# Designing a minibinder against a JAB domain-containing protein

The target is a JAB domain-containing protein from Clostridium, and the sequence shown may be just one domain of it.

Target sequence: MEKYKIDDRTNLIISNLAIKKLNKYRQLGRMKENGGILLGKIKADFSEFIICDISEPCEKDKKFRYGFVRNKENAQKIINEVWKNSNGEVVYIGEWHSHPECNPKPSHVDNELIIRCSKEISNLPTFIFLIIIGQDGSKYISCKKVGTDDLKELNKEE

Starting binder, 91 residues: MAEDKELKSLRLSVEFDDGKETARLILSKEGDKAEVKIEKLSDSKELEKKVKELIEDFKKVKNVEDLIDFVKKYEKLGFTIGYVSLPPKFK

Predicted starting complex, target first:
Amino acid sequence: MEKYKIDDRTNLIISNLAIKKLNKYRQLGRMKENGGILLGKIKADFSEFIICDISEPCEKDKKFRYGFVRNKENAQKIINEVWKNSNGEVVYIGEWHSHPECNPKPSHVDNELIIRCSKEISNLPTFIFLIIIGQDGSKYISCKKVGTDDLKELNKEE
Amino acid sequence: MAEDKELKSLRLSVEFDDGKETARLILSKEGDKAEVKIEKLSDSKELEKKVKELIEDFKKVKNVEDLIDFVKKYEKLGFTIGYVSLPPKFK
Repeated sequence: MEKYKIDDRTNLIISNLAIKKLNKYRQLGRMKENGGILLGKIKADFSEFIICDISEPCEKDKKFRYGFVRNKENAQKIINEVWKNSNGEVVYIGEWHSHPECNPKPSHVDNELIIRCSKEISNLPTFIFLIIIGQDGSKYISCKKVGTDDLKELNKEE
Repeated sequence: MAEDKELKSLRLSVEFDDGKETARLILSKEGDKAEVKIEKLSDSKELEKKVKELIEDFKKVKNVEDLIDFVKKYEKLGFTIGYVSLPPKFK
């Protein structure tokens, strides 16, 4: 697993399963961009967010060399299924996609994605996460606190 | 510190099990309405009193800071507080 600090009292954990799936969908060679949603758990004291799984690309997604648009209907179906199967403990907490470079950096479009998604989730004071997986397995990770303009890049803890 | 936002919707699982007595509850709140489902509660006056106090304190939770204090208090008293459950709405 990997651990990231959000602030003095709050951490993000990424499970081995999620890391394995992100690495599976690295954008190598002439591949089109892959992407999906982040699925996770939120501790009741909000001290810890856990990305326990990701959705995988599907045929209904729109994929381009430098762009990815996840199918909203498929994403909602996945969210409903994981919610039901986990007795409500696993929820939508963000977005992921690939970049064809090493050490990926977000574009303006990528930052707009996390902002837009944060406006669609308004029922708790939580974070929405963005993960960009590079071809070398490195990750760019950011979060946005719902209801604020703050966008923050996260750094891995050792 | 970031400012806390009011909690409009909340669902938690709560358990107590010390090997002799058990309690298992589902607590939910929608706006000002709180609901409690007791799935298991041992016949013990001490545990029943603790559970009653827990329910009363849960009804008072209005924001994230209140929730953090609630979780800390009842974990010290031997309860296990589960993960936050959100409605699976993506609209």

The binding site on the target includes a strand and loop spanning K41 to F46, a helix running through K72 to W83, the following stretch from N87 to Y92, and the segment from E120 to T126. All structures and outcomes here come from computation, not from experiment.

Each variant is made from the best design so far, called the current lead, and compared with it. The starting binder is the first lead, and edited positions always belong to the binder.

## 1. Position 4

Q: The edit is D to E at position 4, a loop residue with no lasting target contact. Is this variant predicted to bind more strongly?

A: No, it is predicted to bind more weakly, and the model cannot place it reliably on the target. Glutamate keeps the charge and adds only one carbon, so the loss has no evident explanation.

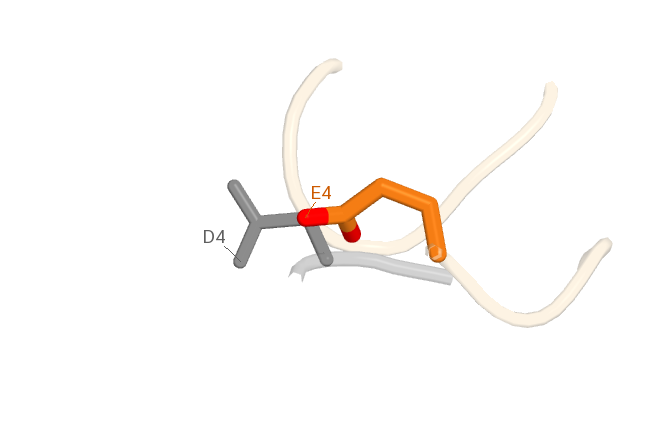
Close-up of D to E at position 4, with the old side chain gray and the new one orange; target residues, blue in these views, are too distant to appear here. Dashes in these pictures mark polar contacts in a single prediction; the description keeps to bonds found in a majority of the models.

## 2. Positions 84 and 88

Q: The edits are V to I at position 84 and P to K at position 88, both in the C-terminal loop. V84 pairs its backbone with target I42 and rests on A44, while P88 touches target W83 and makes a backbone hydrogen bond to Q76. Do the edits strengthen predicted binding?

A: No, it roughly matches the current lead, which stays. I84 keeps the backbone pairing and adds contact with target I42 and F46. K88 trades the Q76 bond for one to target N80. These gains and losses may cancel.

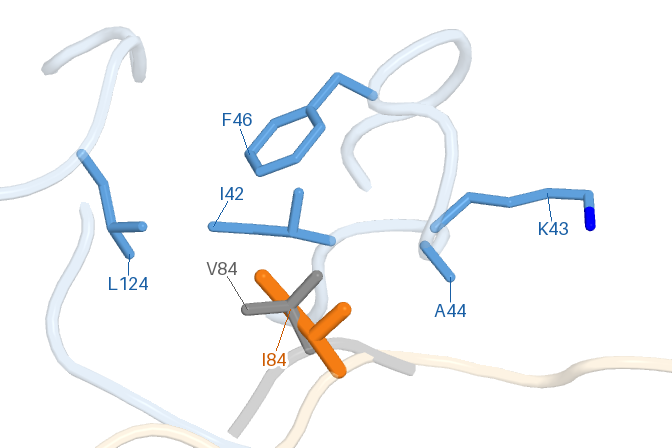
V to I at position 84, with target I42, K43, A44, F46 and L124.

## 3. Positions 9 and 71

Q: The edits are S to M at position 9 and V to N at position 71. S9, in the first strand, has no regular target contact, while V71, in the second helix, lies against target A44 and D45. How does predicted binding change?

A: It erodes sharply, and no dependable pose emerges. A polar amide may be a poor substitute for valine against the target loop, but either edit could be responsible.

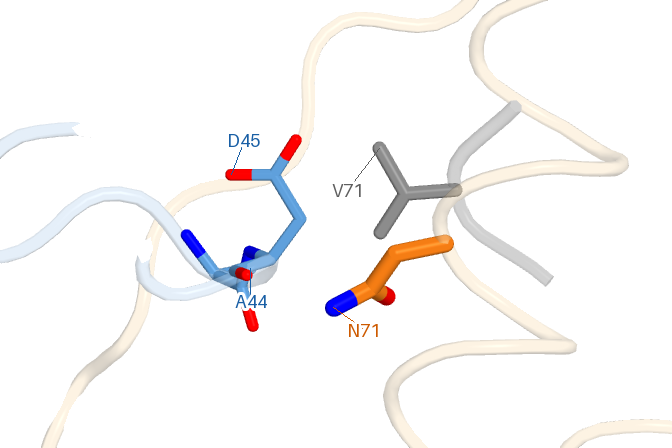
V to N at position 71, with target A44 and D45.

## 4. Position 85

Q: The edit is S to G at position 85. This loop serine touches target G88 and hydrogen-bonds to its backbone. Is the edit predicted to help, hurt or be neutral?

A: It helps predicted binding greatly, and the variant becomes the current lead. G85 only grazes target W83 and G88, and binder L86 loses its contacts with target W83, V91 and L124. However, binder S9 gains a backbone hydrogen bond to target N123, binder R11 settles against target N87, and binder I68 reaches target F46. Glycine allows backbone angles that serine disfavors, which may let the whole binder seat better.

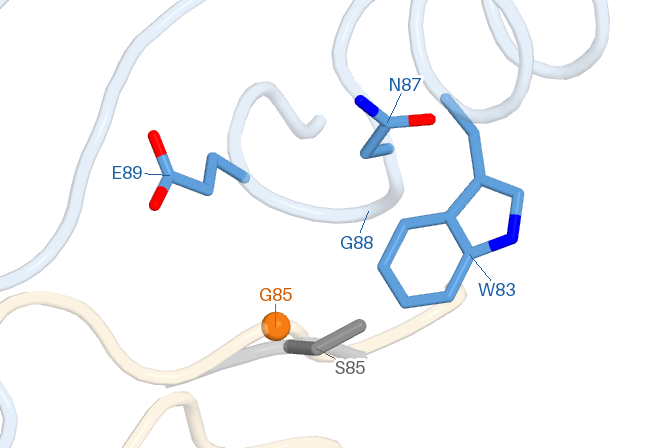
S to G at position 85, with target W83, N87, G88 and E89.

## 5. Position 90

Q: The edit is F to L at position 90. Near the binder's C-terminus, F90 lies among target R70, K72, I79, Y92, E120 and I121, and its backbone bonds to Q76. Is this variant predicted to bind more strongly?

A: No, it is expected to bind more weakly. L90 keeps target I79, Y92 and the Q76 bond and adds A75, but loses R70, K72, E120 and I121. Leucine probably cannot span a pocket that suits a broad, flat ring.

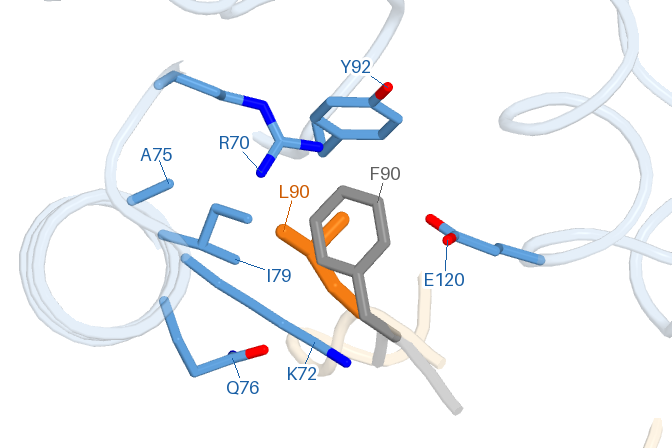
F to L at position 90, with target R70, K72, A75, Q76, I79, Y92 and E120.

## 6. Positions 71 and 90

Q: The edits are V to P at position 71 and F to M at position 90. V71 touches target A44 and D45, and F90 occupies the pocket by target I79 and Y92. Do they bring about stronger modelled binding?

A: No, modelled binding weakens greatly. P71 retains only target A44, and M90 merely brushes target Q76 and E120. Binder L7 and V64 also leave target P125, and binder I68 leaves target F46. Proline may distort the helix while methionine underfills the pocket, though their shares cannot be separated.

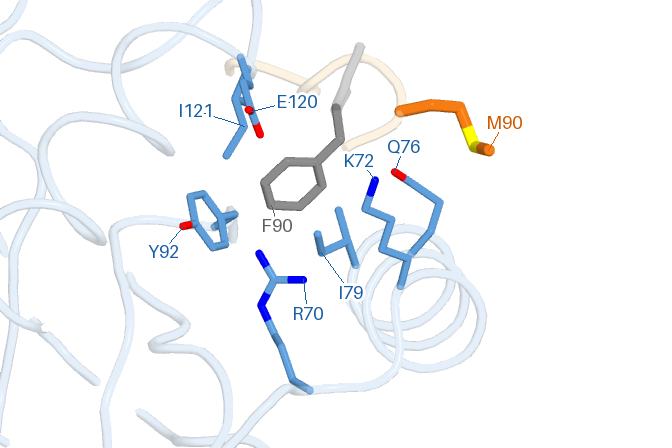
F to M at position 90, with target R70, K72, Q76, I79, Y92, E120 and I121.

## 7. Positions 12 and 68

Q: The edits are L to M at position 12 and I to V at position 68. The strand residue L12 grazes target A44, and the helix residue I68 rests on target D45 and F46. What happens to predicted binding?

A: It erodes. M12 has no lasting contact, and V68 hardly reaches target D45 and F46. Binder F90 adds contact with target A75 and Q76, but binder L7 and V64 lose target P125. Valine may be too short here, although the methionine could also contribute.

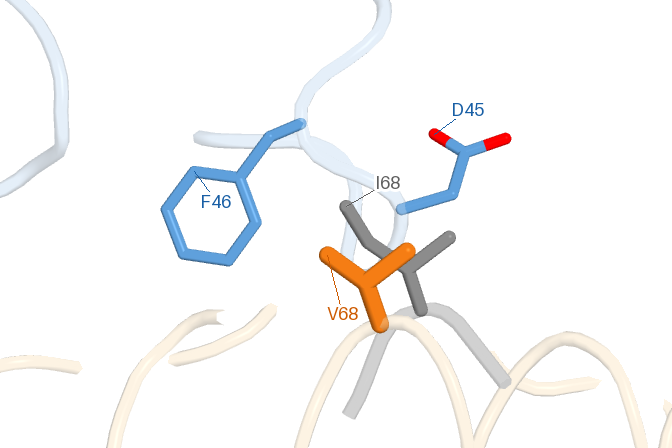
I to V at position 68, with target D45 and F46.

## 8. Position 9

Q: The edit is S to L at position 9. In the current lead, S9 hydrogen-bonds to target N123 through both backbone and side chain. How does the edit rate in the prediction?

A: It hurts predicted binding. L9 holds no regular target contact, and binder L7 loses target P125. Leucine lacks a hydroxyl, and its bulk may also keep the backbone away from target N123.

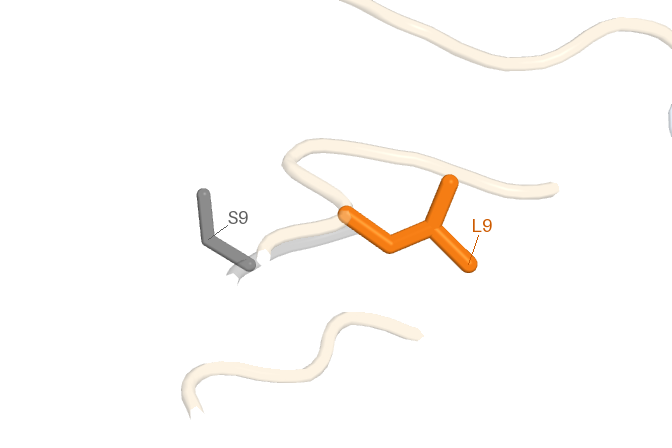
S to L at position 9, with the old binder laid onto the new pose and no target residue near enough to draw.

## 9. Position 82

Q: The edit is G to A at position 82, a loop residue whose backbone pairs with that of target A44. Is this variant predicted to bind more strongly?

A: No, predicted binding is comparable, so the lead is unchanged. A82 keeps the pairing, which apparently tolerates a methyl group. Binder F90 gains contact with target Q76, while binder L7 and V64 lose target P125, evidently at little net cost.

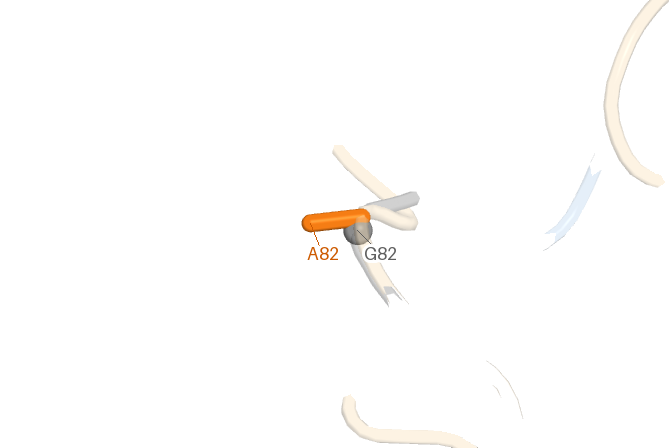
G to A at position 82, with no target residue near enough to draw.

## 10. Positions 7 and 8

Q: The edits are L to P at position 7 and K to R at position 8, in the N-terminal loop. L7 lies against target P125, and the backbone of K8 bonds to target N123. Does stronger computed binding result?

A: No, computed binding falls steeply. P7 makes no lasting contact, and R8 only skims target N123. Binder S9 and K89 lose backbone bonds to target N123 and S122, respectively, and binder L86 shifts from target P125 to L124. Proline's rigidity may misalign the backbone, but the arginine cannot be ruled out.

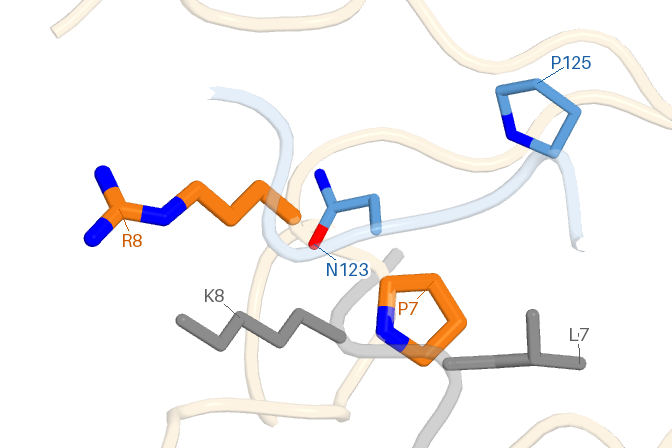
L to P at position 7 and K to R at position 8, with target N123 and P125.

## 11. Positions 7 and 86

Q: The edits are L to Y at position 7 and L to M at position 86. Both loop leucines touch target P125. How do the edits affect predicted binding?

A: They erode it. Y7 makes only glancing contact with target F46, N123 and L124, and M86 lies against target L124. Binder V64 also loses target P125. Giving up several nonpolar contacts with that proline at once is a plausible cause.

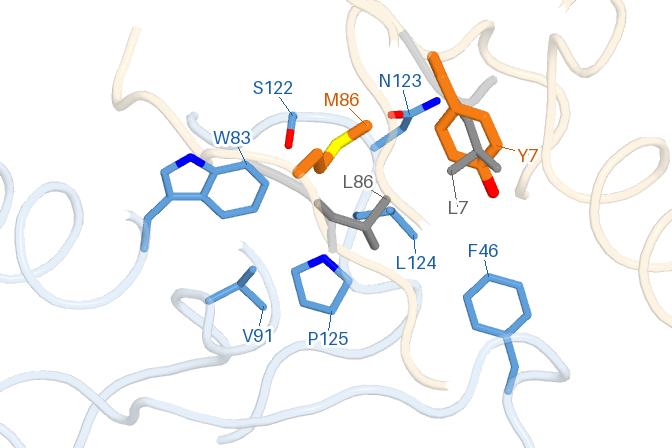
L to M at position 86 and L to Y at position 7, with target F46, W83, V91 and S122 to P125.

## 12. Positions 5 and 81

Q: The edits are K to R at position 5 and I to K at position 81, both in loops. K5 lightly touches target P125, and I81 lightly touches target A44. Are they predicted to help, hurt or be neutral?

A: They hurt predicted binding badly. R5 grazes target T126, and K81 has no regular contact. Binder L7 loses target P125, while binder K91 gains a bond to the backbone of target K119. These small shifts do not explain so large a drop.

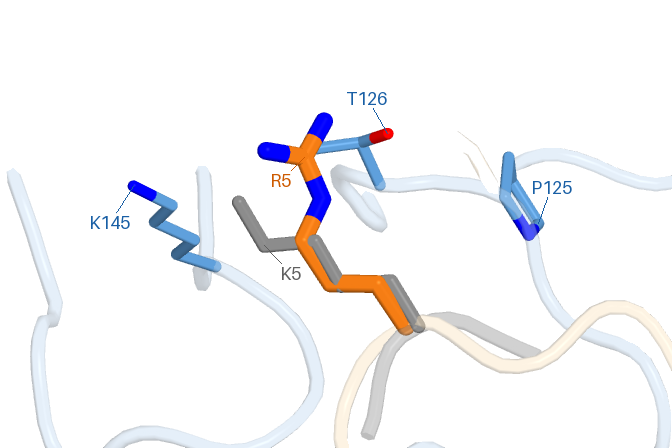
K to R at position 5, with target P125, T126 and K145.

## 13. Position 71

Q: The edit is V to I at position 71, where the helix meets target A44 and D45. Is this variant predicted to bind more strongly?

A: No, predicted binding is far weaker, and the model finds no trustworthy placement. This edit stands alone and adds just one carbon, suggesting very little spare room. Together with the asparagine and proline variants, it points to a need for valine's particular size and shape.

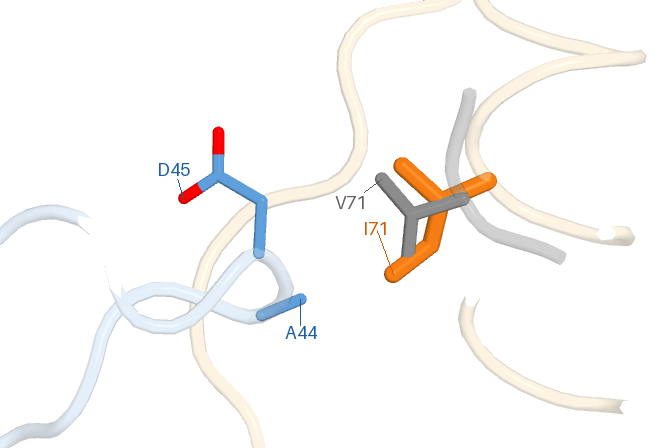
V to I at position 71, with target A44 and D45.

## 14. Positions 13 and 87

Q: The edits are S to N at position 13 and P to H at position 87. The strand residue S13 has no lasting contact, and the loop residue P87 rests on target W83. Do they bring about stronger predicted binding?

A: Yes, predicted binding strengthens, and this variant becomes the current lead. N13 hydrogen-bonds to target E89. H87 keeps target W83, adds I79 and hydrogen-bonds to N80. Binder K5 gains target L124 and V146, and the backbone of binder P88 bonds to target Q76, although binder L7 and V64 lose target P125. Both new side chains find polar partners, so either or both may account for the gain.

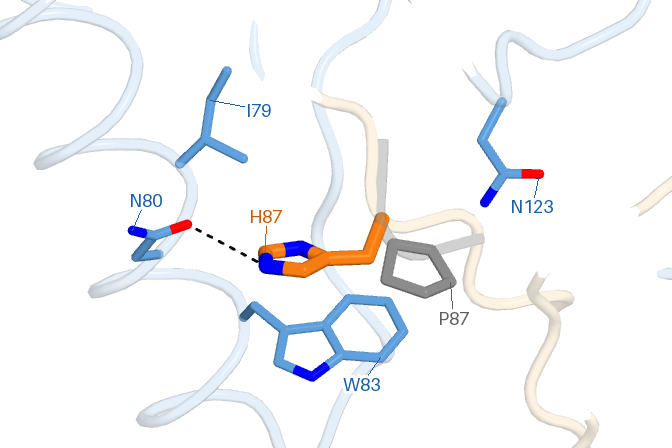
P to H at position 87, with target I79, N80, W83 and N123.

## 15. Positions 3 and 9

Q: The edits are E to D at position 3 and S to I at position 9. The loop residue E3 has no regular contact, and the backbone of S9 bonds to target N123. How does modelled binding change?

A: It erodes. Neither new residue holds a contact, binder K5 loses target L124 and V146, and binder K72 approaches the like-charged target R9. The result echoes leucine at position 9, suggesting that nonpolar bulk is unwelcome there, though position 3 may contribute.

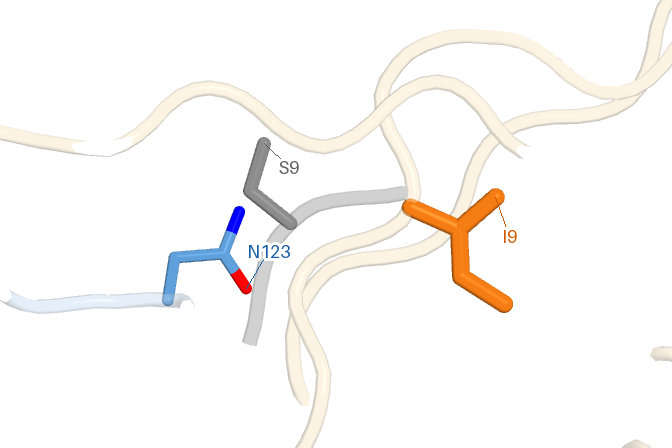
S to I at position 9, with target N123.

## 16. Positions 68 and 88

Q: The edits are I to K at position 68 and P to A at position 88. I68 touches target D45, while P88 touches target I79 and Y92 and bonds to Q76 through its backbone. How does the pair rate in the prediction?

A: It helps predicted binding, and the variant becomes the current lead. K68 still lies against target D45. A88 keeps target Y92 and the Q76 bond but loses I79, and binder K5 loses target V146. The contacts alone do not explain the gain. Lysine may complement the aspartate's charge, though no salt bridge appears, or alanine may relax the loop.

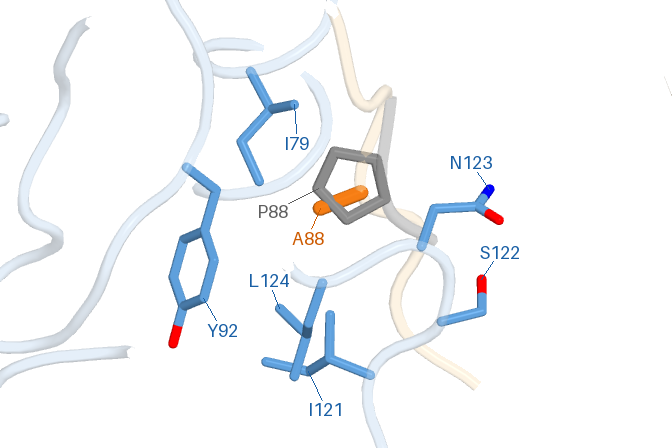
P to A at position 88, with target I79, Y92 and I121 to L124.

## 17. Positions 4 and 5

Q: The edits are D to E at position 4 and K to I at position 5. D4 has no lasting contact, while K5 bonds to the backbone of target L124 and touches P125 and T126. Is this variant predicted to bind more strongly?

A: No, it is predicted to be comparable, so the lead stays, but the pose shifts. E4 forms a salt bridge with target R116. I5 pairs its backbone with target I114 and R116 and nestles against Y92, L113 and I115. Binder E3 gains a salt bridge with target R70, while binder L86 and K89 lose target P125 and S122, respectively. One set of contacts seems to replace another of similar worth.

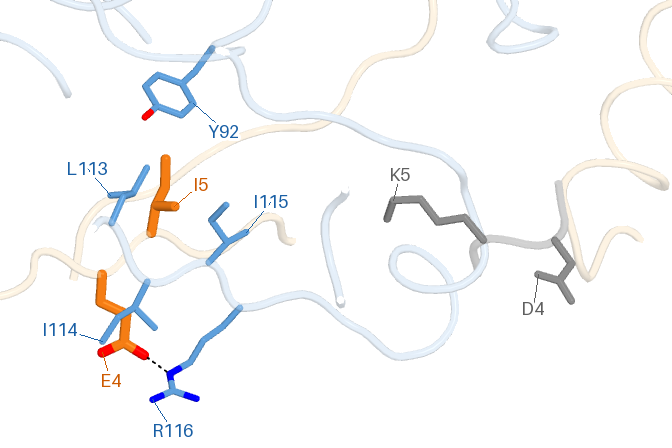
K to I at position 5 and D to E at position 4, with the old binder laid onto the new pose beside target Y92 and L113 to R116.

## 18. Positions 7 and 82

Q: The edits are L to V at position 7 and G to K at position 82. In the current lead, L7 has no regular contact, and G82 grazes target A44 and E89. Does stronger predicted binding result?

A: No, it about matches the current lead, which is retained. V7 also lacks contact, and K82 pairs its backbone with target A44, as alanine does. Binder K5 loses contact with target P125 and T126, and binder K68 with target D45. Position 82 seems to work through its backbone, leaving its side chain fairly free.

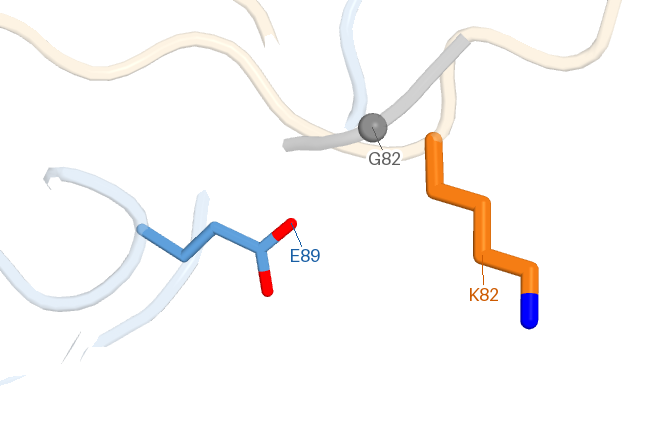
G to K at position 82, with target E89.

## The final design and what this target wants

The best design overall is variant 16, which carries N13, K68, G85, H87 and A88. It is predicted to bind far more strongly than the starting binder, and its interface is modelled with confidence.

Final sequence: MAEDKELKSLRLNVEFDDGKETARLILSKEGDKAEVKIEKLSDSKELEKKVKELIEDFKKVKNVEDLKDFVKKYEKLGFTIGYVGLHAKFK

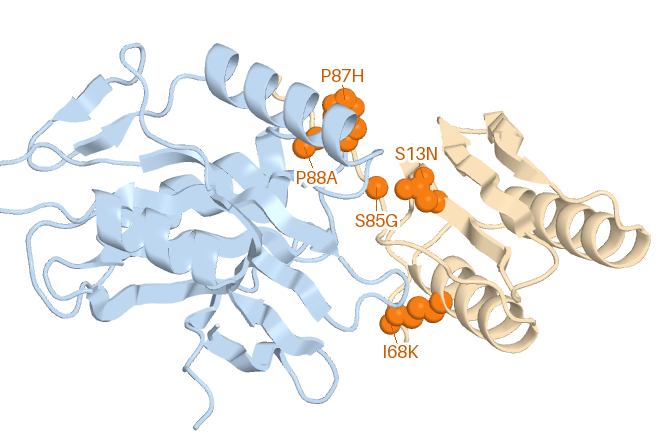
The whole final complex, with the target pale blue, the binder pale orange and the side chains that differ from the start as orange spheres.

The predictions favor an interface carried largely by the binder's C-terminal loop. Binder Y83, never edited, covers target K41 to K43, I50 and E89. Position 84 pairs its backbone with target I42 and appears to accept valine or isoleucine. Glycine is favored at 85, the only lone edit to improve predicted binding, and leucine at 86 meets target P125. Position 90 prefers phenylalanine to smaller aliphatic side chains in the pocket by target I79 and Y92. The backbone of binder residues 88 to 91 adds bonds to target K72, Q76, E120 and S122.

On the binder's second helix, the predictions favor valine at 71 against target A44, with V64 and L67 beside target F46. On the first strand, they favor serine at 9, and binder R11 bonds to the backbone of target N87. Two further sets of choices are supported only as pairs: N13 with H87, bonding to target E89 and N80, and K68 with A88, next to target D45 and Y92.

The predictions argue against replacing valine at 71, even conservatively, against nonpolar bulk at 9 and against giving up the ring at 90. Proline at 7, tyrosine at 7 with methionine at 86, valine at 68, and arginine at 5 with lysine at 81 also warrant caution, though each appears only in a variant with two edits.